# Side-chain swaps in a minibinder against a TOBE domain-containing protein

The target is a TOBE domain-containing protein from Pseudomonadota.

Target sequence: HDQVEAITLANRIVIMRDGHVQQVGAPLEVYDRPVNLFVAGFIGSPEMNLVEGRAANGVFESGALRIALPEQYRAANEDIVFGIRPEHIALGEGPDALAFEVVVIEQLGAQTLTIGEVSGVRLRILTDRVDNWKFGQRIPVRLQAGRLHLFSKSTGQRL

Starting binder sequence: MNEPIKVVRDENGKIQIIIFVDKDGDIEEISDEELAEFAKEALKEVAKQLGLDPKEVDMIMVIRMDGKLYVFVNTKKKRFEFKEKR

In silico complex, binder last:
Amino acid sequence: HDQVEAITLANRIVIMRDGHVQQVGAPLEVYDRPVNLFVAGFIGSPEMNLVEGRAANGVFESGALRIALPEQYRAANEDIVFGIRPEHIALGEGPDALAFEVVVIEQLGAQTLTIGEVSGVRLRILTDRVDNWKFGQRIPVRLQAGRLHLFSKSTGQRL
Amino acid sequence: MNEPIKVVRDENGKIQIIIFVDKDGDIEEISDEELAEFAKEALKEVAKQLGLDPKEVDMIMVIRMDGKLYVFVNTKKKRFEFKEKR
Repeated sequence: HDQVEAITLANRIVIMRDGHVQQVGAPLEVYDRPVNLFVAGFIGSPEMNLVEGRAANGVFESGALRIALPEQYRAANEDIVFGIRPEHIALGEGPDALAFEVVVIEQLGAQTLTIGEVSGVRLRILTDRVDNWKFGQRIPVRLQAGRLHLFSKSTGQRL
Repeated sequence: MNEPIKVVRDENGKIQIIIFVDKDGDIEEISDEELAEFAKEALKEVAKQLGLDPKEVDMIMVIRMDGKLYVFVNTKKKRFEFKEKR
């Protein structure tokens, strides 16, 4: 919580773990391209959604969840952790829309943080305030394609 | 100007400590490499002041244009409150 205030004021940040430097950079650079799972889970509020699965043939798969991957990940063929920040999941219909089923709604004032499920996978979304959603309601959502993160499951490093 | 140490908790109750450290000089000219080395030294000093092994401390270093360094510290073991001194 207080990380957001400190990071908002910073020109550059250094993230360390266990005595080792993990990443150095401007806040937006680190936010946009965390180098590993530790950094991804450490920076940003609410936390990035992280989902274990497999990338192969241009598709990320986790149970019943299927997500088409951007071209840069077409060659990926390994177990990964897929990441998408709650604020980068947008409301909207379309052929690539996912059915987000509402589970928990947290009103933050100007924004709403909603926990729900897509194909059995729990995700958080952060939207402008929404006053009329209910438990069990299905909402079409789309992942912003330029905002996907893929990390190696075995090393935790960004692909 | 020194600011007090803030204690912050994550969603799992793990304690994160923010330590503000003043640094004179032109912060814009510090390379990422120099900043990483400074962060390592700051971690050693913070761990020493807290009586911890540096490997038990997670840390973010935050830097502003006004030449001040703000150090954000997370510990694996317990909550600490202390006041930074120059």

All structures and binding changes described here are computed predictions, not measurements.

## 1. Mutant I30D+P54N+M59L+R64W

Relative to the starting design, I30D+P54N+M59L+R64W lowers predicted affinity for the target. Two swaps fall in the binder's third strand, where M59 makes a backbone hydrogen bond with target M16 and R64 rests against target L9. In the binder's loops, P54 only grazes target D18 and G19, and I30 has no lasting contact. The mutant cannot be placed reliably on the target, and no single swap can be blamed.

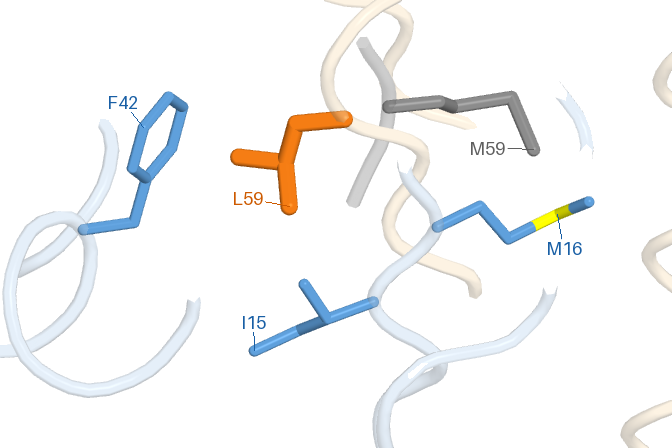
Binder swap M59L near target I15, M16 and F42, with the old side chain in gray, the new one in orange and target residues in blue. In every panel, a dashed line is a polar contact in that particular model; the text counts only contacts that most of the models share.

## 2. Mutant V8R+I27E+D32W+M59G

According to the prediction, V8R+I27E+D32W+M59G makes the binder worse at holding the target. Binder V8 and I27 have no stable contacts to lose. D32W, however, removes the charge that pairs with target R12, and M59G removes a side chain lying against target M16. Either could contribute, but the mutant's binding mode is uncertain. The starting design is retained.

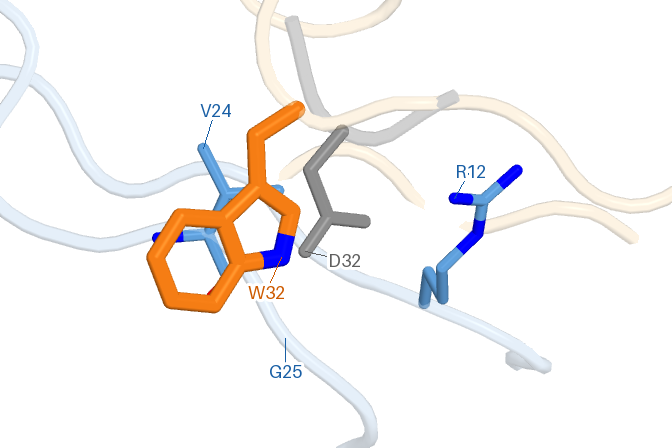
Binder swap D32W near target R12, V24 and G25, with the mutant overlaid on the earlier design's pose.

## 3. Mutant D32W

Modelled binding deteriorates sharply after D32W alone. In the binder's first helix, D32 forms a salt bridge with target R12 and touches target V24; with tryptophan, no convincing complex emerges. This site probably favors a small acidic side chain over a bulky neutral ring. The contacts do not explain why the loss is greater here than in mutant 2.

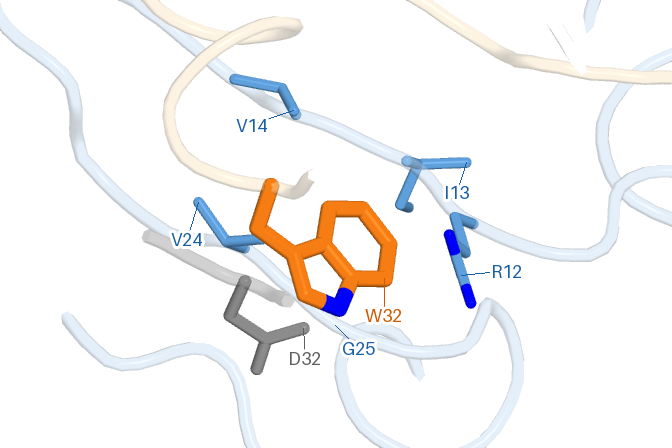
Binder swap D32W beside target R12, I13, V14, V24 and G25.

## 4. Mutant I27V+M61L+I63V+E81D

Built from the starting design, I27V+M61L+I63V+E81D is predicted to be much the stronger binder. Before the swaps, binder M61 makes backbone hydrogen bonds with target V14, and binder I63 with target N11 and R12. Afterwards, L61 nestles against target Q3, I7 and F42, and V63 against target A6 and A10. Positions 27 and 81 make no persistent contact in either design.

The binder's third strand appears to slip by one residue along the target strand. Binder I60 now pairs with target M16, R64 with target N11 and R12, and D58 with target D18. Binder V62 gains a contact with target V14 as L35 loses one, and binder E28 gains a hydrogen bond to target N11. Because side chains alternate between the faces of a strand, this shift gives them new neighbors and may improve the hydrophobic fit. No swap is isolated, and all four are carried forward.

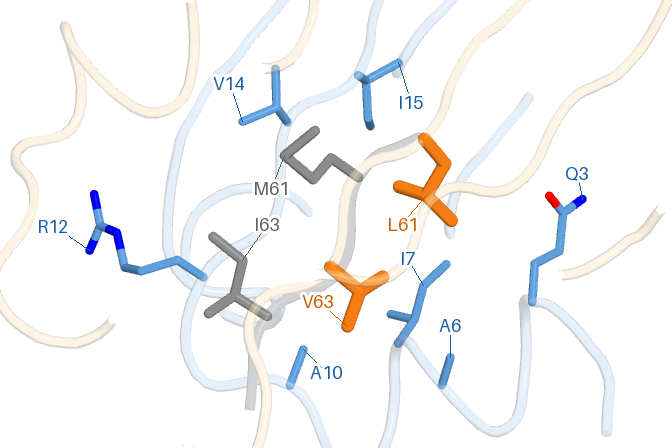
Binder swaps M61L+I63V among target Q3, A6, I7, A10, R12, V14 and I15.

## 5. Mutant L43V

With the best design so far as the baseline, L43V greatly lowers computed affinity. Both side chains touch target M16 from the binder's first helix. Elsewhere, binder L61 gains a contact with target I13, but the hydrogen bonds from binder E28 to target N11 and from binder D58 to target D18 disappear. Valine is shorter than leucine and less suited to a helix, so it may alter how the binder seats.

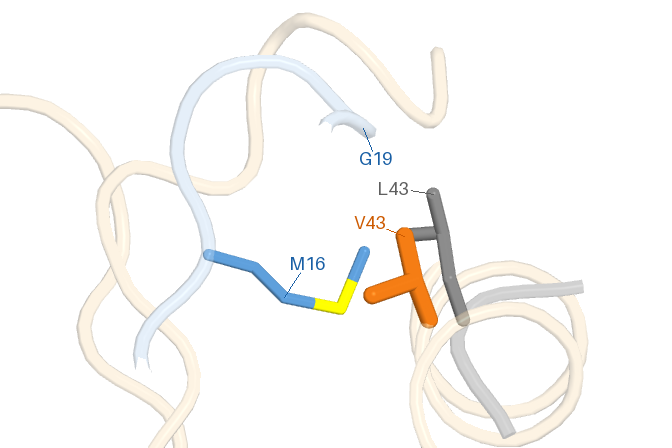
Binder swap L43V beside target M16 and G19.

## 6. Mutant D32R+A39Y+I60L+R64E

D32R+A39Y+I60L+R64E is expected to make the binder far worse at holding the target. D32R turns the salt-bridge partner of target R12 into a like charge, and A39Y puts a large ring where alanine meets target V14. I60L and R64E alter strand residues paired with target M16 and with target N11 and R12, respectively. Repulsion and crowding are plausible causes, but there is no dependable model of the complex to confirm them.

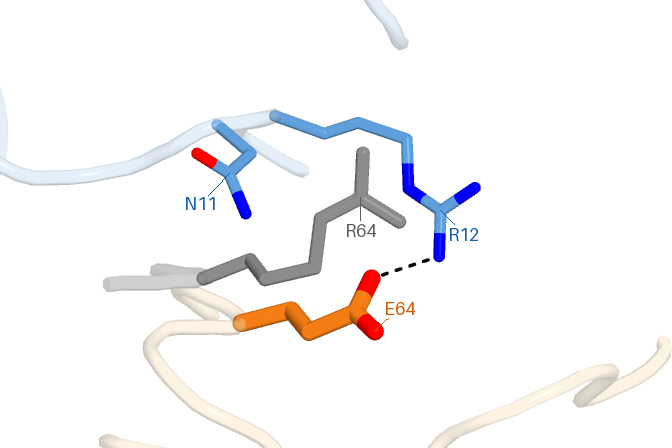
Binder swap R64E near target N11 and R12.

## 7. Mutant K40W+M59F+I60V+F72W

Predicted binding falls steeply after K40W+M59F+I60V+F72W. In the best design so far, binder K40 and I60 touch target M16, M59 touches target F38 and F42, and F72 in the fourth strand covers target D2, Q3 and A6. Three swaps introduce larger aromatic groups, which may overfill these sites. The new contacts are unknown because the mutant finds no clear position on the target.

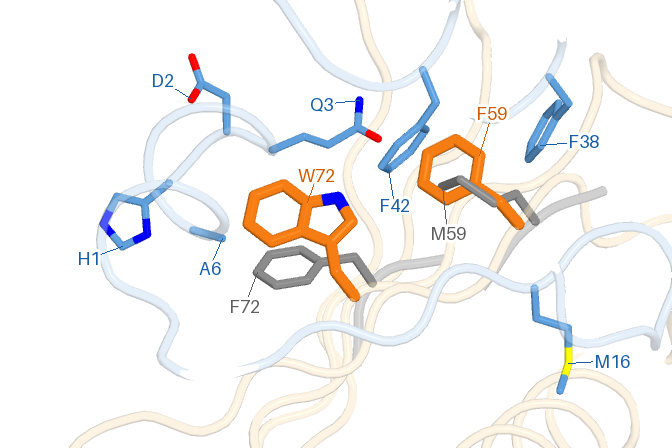
Binder swaps M59F+F72W with target H1, D2, Q3, A6, M16, F38 and F42.

## 8. Mutant D58E+M59T+I60L+M65R

Derived from the best design so far, D58E+M59T+I60L+M65R is the stronger binder in the prediction. All four swaps lie in the binder's third strand and largely preserve its contacts. E58 and L60 keep the backbone hydrogen bonds to target D18 and M16, and R65 lies against target L9 as methionine does, presumably through its aliphatic stem. T59 retains target F38 but gives up F42, while binder L61 gains target I13. The gain may reflect a subtly better fit of the strand as a whole. The four swaps are carried forward together.

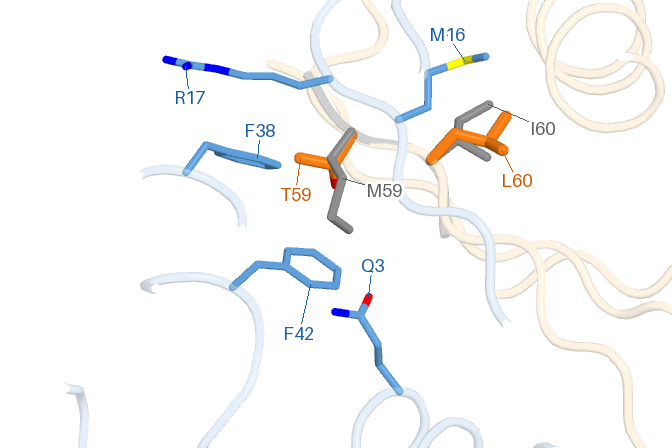
Binder swaps M59T+I60L near target Q3, M16, R17, F38 and F42.

## 9. Mutant I17L+A39P+T59I+L61P

Against the best design so far, I17L+A39P+T59I+L61P strongly reduces predicted affinity. Binder I17 has no regular target partner, and T59 touches target F38. The prolines replace helical A39, which meets target V14, and strand residue L61, which reaches target Q3, I7, I13 and F42. Proline lacks an amide hydrogen and restricts the backbone, so it may distort both helix and strand. No reliable bound arrangement is found.

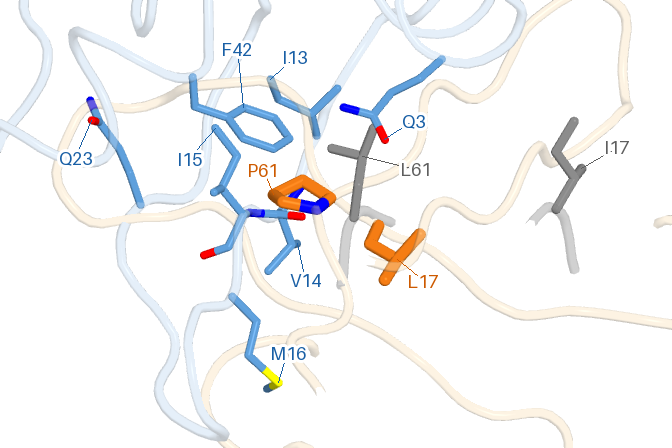
Binder swaps I17L+L61P overlaid on the earlier design's pose, with target Q3, I13, V14, I15, M16, Q23 and F42.

## 10. Mutant E58Q

According to the prediction, E58Q weakens the binder's hold on the target. The backbone hydrogen bond to target D18 survives, but the first helix's contacts change: binder K40 and L43 lose target M16, while A39 gains it and L35 gains target V14. Removing a negative charge next to target D18 therefore brings no predicted benefit. The altered helix contacts may account for the loss, although their link to this swap is unclear.

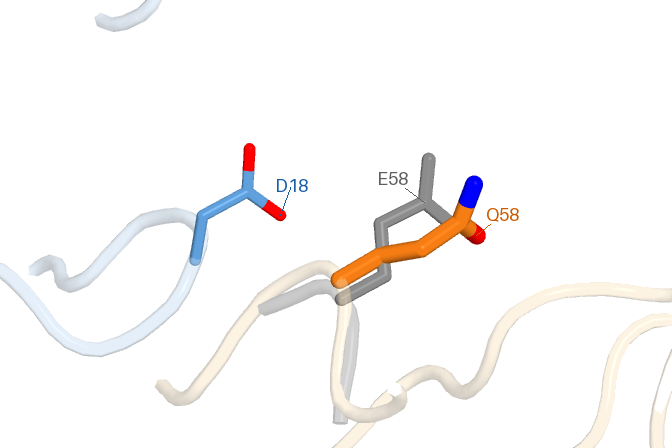
Binder swap E58Q beside target D18.

## 11. Mutant S31T

Computed binding remains comparable after S31T. Neither serine nor threonine at this binder loop position engages the target consistently, so the extra methyl group probably has little to act on. The swap is not carried forward.

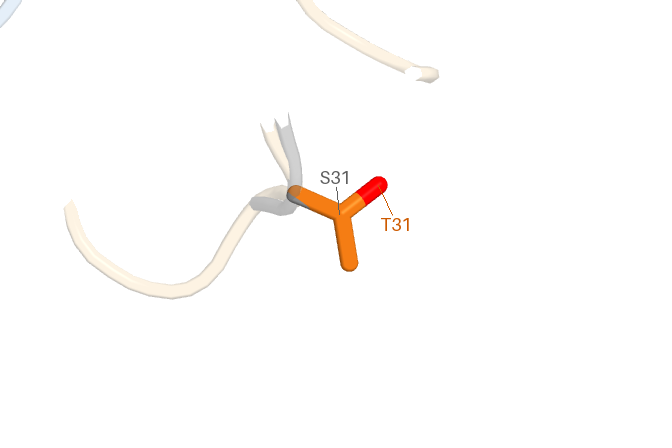
Binder swap S31T, with no target residue near enough to be drawn.

## 12. Mutant V62A

Made from the best design so far, V62A is predicted to be by far the weaker binder. In the middle of the binder's third strand, V62 meets target V14 through both a backbone hydrogen bond and its side chain. The alanine mutant yields no well-defined complex. Alanine could make the same backbone bond, which suggests that valine's hydrophobic bulk, its preference for strands, or both are needed here.

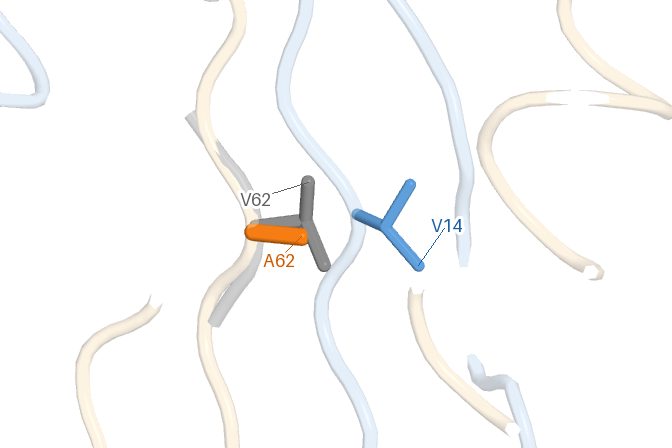
Binder swap V62A opposite target V14.

## 13. Mutant D32N+A39L+K40P+R64L

Compared with the best design so far, D32N+A39L+K40P+R64L lowers modelled affinity by a wide margin. Binder N32 makes a hydrogen bond to target R12 in place of the salt bridge. L64 keeps the backbone pairing but loses arginine's additional hydrogen bond to target N11. In the helix, L39 reaches target M16 as well as V14, and P40 still touches target M16 and V21.

The binder also shifts. Its V27 and I30 gain backbone hydrogen bonds to target R12, its L35 leaves that residue, and its K76 loses a salt bridge with target D18. The new contacts apparently fail to offset the lost charge pairs or possible strain from a proline in the helix.

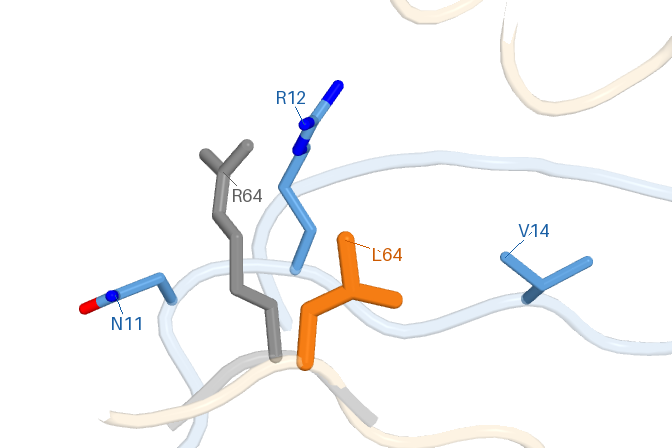
Binder swap R64L near target N11, R12 and V14.

## 14. Mutant E58D+L60R+R64Q+R65K

In the prediction, E58D+L60R+R64Q+R65K leaves the binder much less able to hold the target. Binder position 58 loses its backbone bond to target D18, although aspartate makes that bond in mutant 4. R60 stays paired with target M16, but its charged side chain lies against target F38 and F42, probably a poor exchange for leucine against methionine. Binder K40 and L43 also leave target M16, and E28 loses target N11.

Q64 and K65 add hydrogen bonds to target R12 and the backbone of target L9, respectively, and binder V27 and I30 also bond to R12. These gains seem not to compensate for what is lost around target M16.

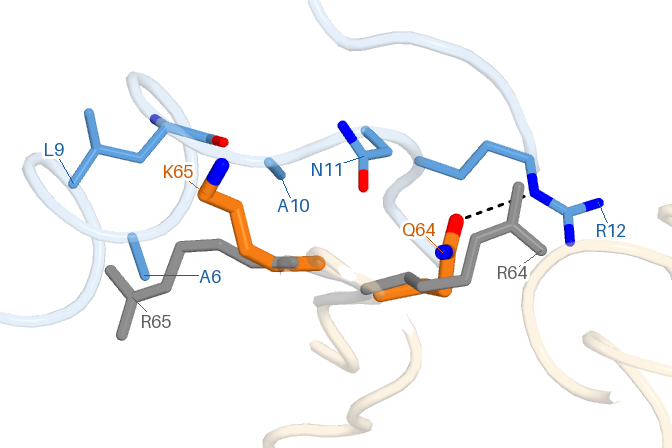
Binder swaps R64Q+R65K with target A6, L9, A10, N11 and R12.

## 15. Mutant A36L+V57M+E58S+L60F

Expected binding deteriorates greatly after A36L+V57M+E58S+L60F. Beforehand, binder A36 in the first helix sits against target V21, loop residue V57 brushes target D18, and E58 and L60 pair with target D18 and M16. Larger side chains at 36 and 60 could push the surfaces apart, but the mutant's placement is too uncertain to tell.

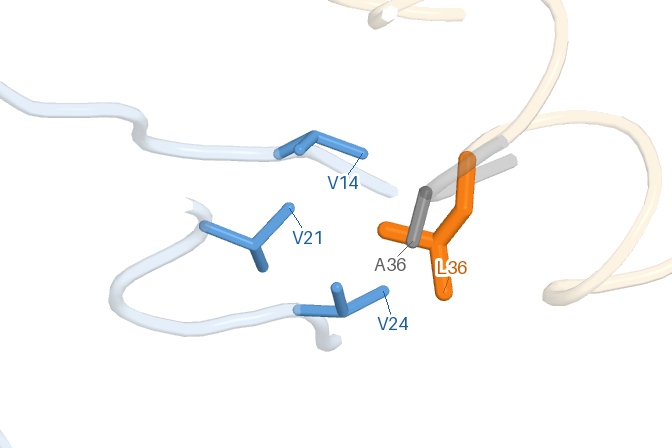
Binder swap A36L near target V14, V21 and V24.

## 16. Mutant I30F

Built from the best design so far, I30F is computed to be the stronger binder. Neither isoleucine nor phenylalanine at this binder loop position keeps a contact with the target, so the contacts do not explain the gain. The ring might steady the loop leading into the first helix. The swap is kept.

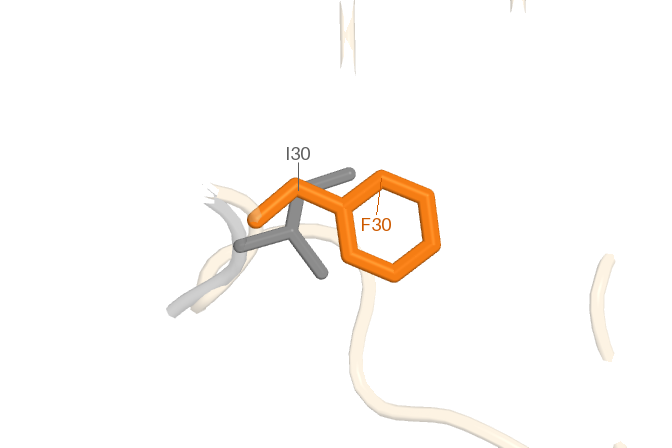
Binder swap I30F, with no target residue close enough to appear.

## The final design and what the target favors

Mutant 16 is the best design overall. It carries I27V+I30F+D58E+M59T+I60L+M61L+I63V+M65R+E81D, has a confidently modelled interface, and is predicted to bind far better than the starting design.

Final binder sequence: MNEPIKVVRDENGKIQIIIFVDKDGDVEEFSDEELAEFAKEALKEVAKQLGLDPKEVETLLVVRRDGKLYVFVNTKKKRFDFKEKR

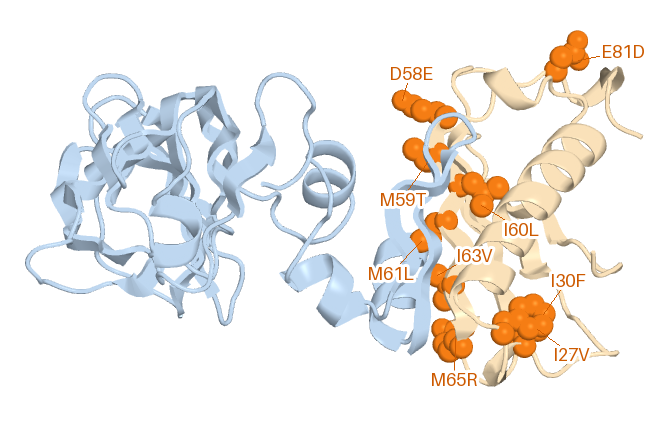
The whole final complex, with the target in pale blue, the binder in pale orange and side chains that differ from the start as orange spheres.

The predictions favor a binder strand that pairs with the edge of the target's sheet: binder E58, L60, V62 and R64 bond to the backbone of target D18, M16, V14 and N11/R12, respectively. Medium-sized aliphatic side chains suit the middle of this strand, and single swaps favor valine over alanine at 62 and glutamate over glutamine at 58. On its other face, binder L61 and V63 meet a mostly hydrophobic surface formed by target A6, I7, A10, I13 and F42. Binder T59 against target F38, R65 against target L9, and F72 against target D2, Q3 and A6 extend this patch.

From the binder's first helix, the favored design presents small A36 and A39 to target V21 and V14, and K40 and L43 to target M16, with leucine much preferred to valine at 43. Polar contacts complete the interface: acidic D32 with target R12, E28 with target N11, and basic K76 with target D18. Phenylalanine is favored at binder position 30 despite making no lasting contact.

The predictions argue most directly against tryptophan at binder position 32 and against shortening L43 or V62. Prolines in the contacting helix or strand, added bulk at 36, 39 and 40, and arginine at 60 also look unfavorable, although that evidence comes only from combined swaps.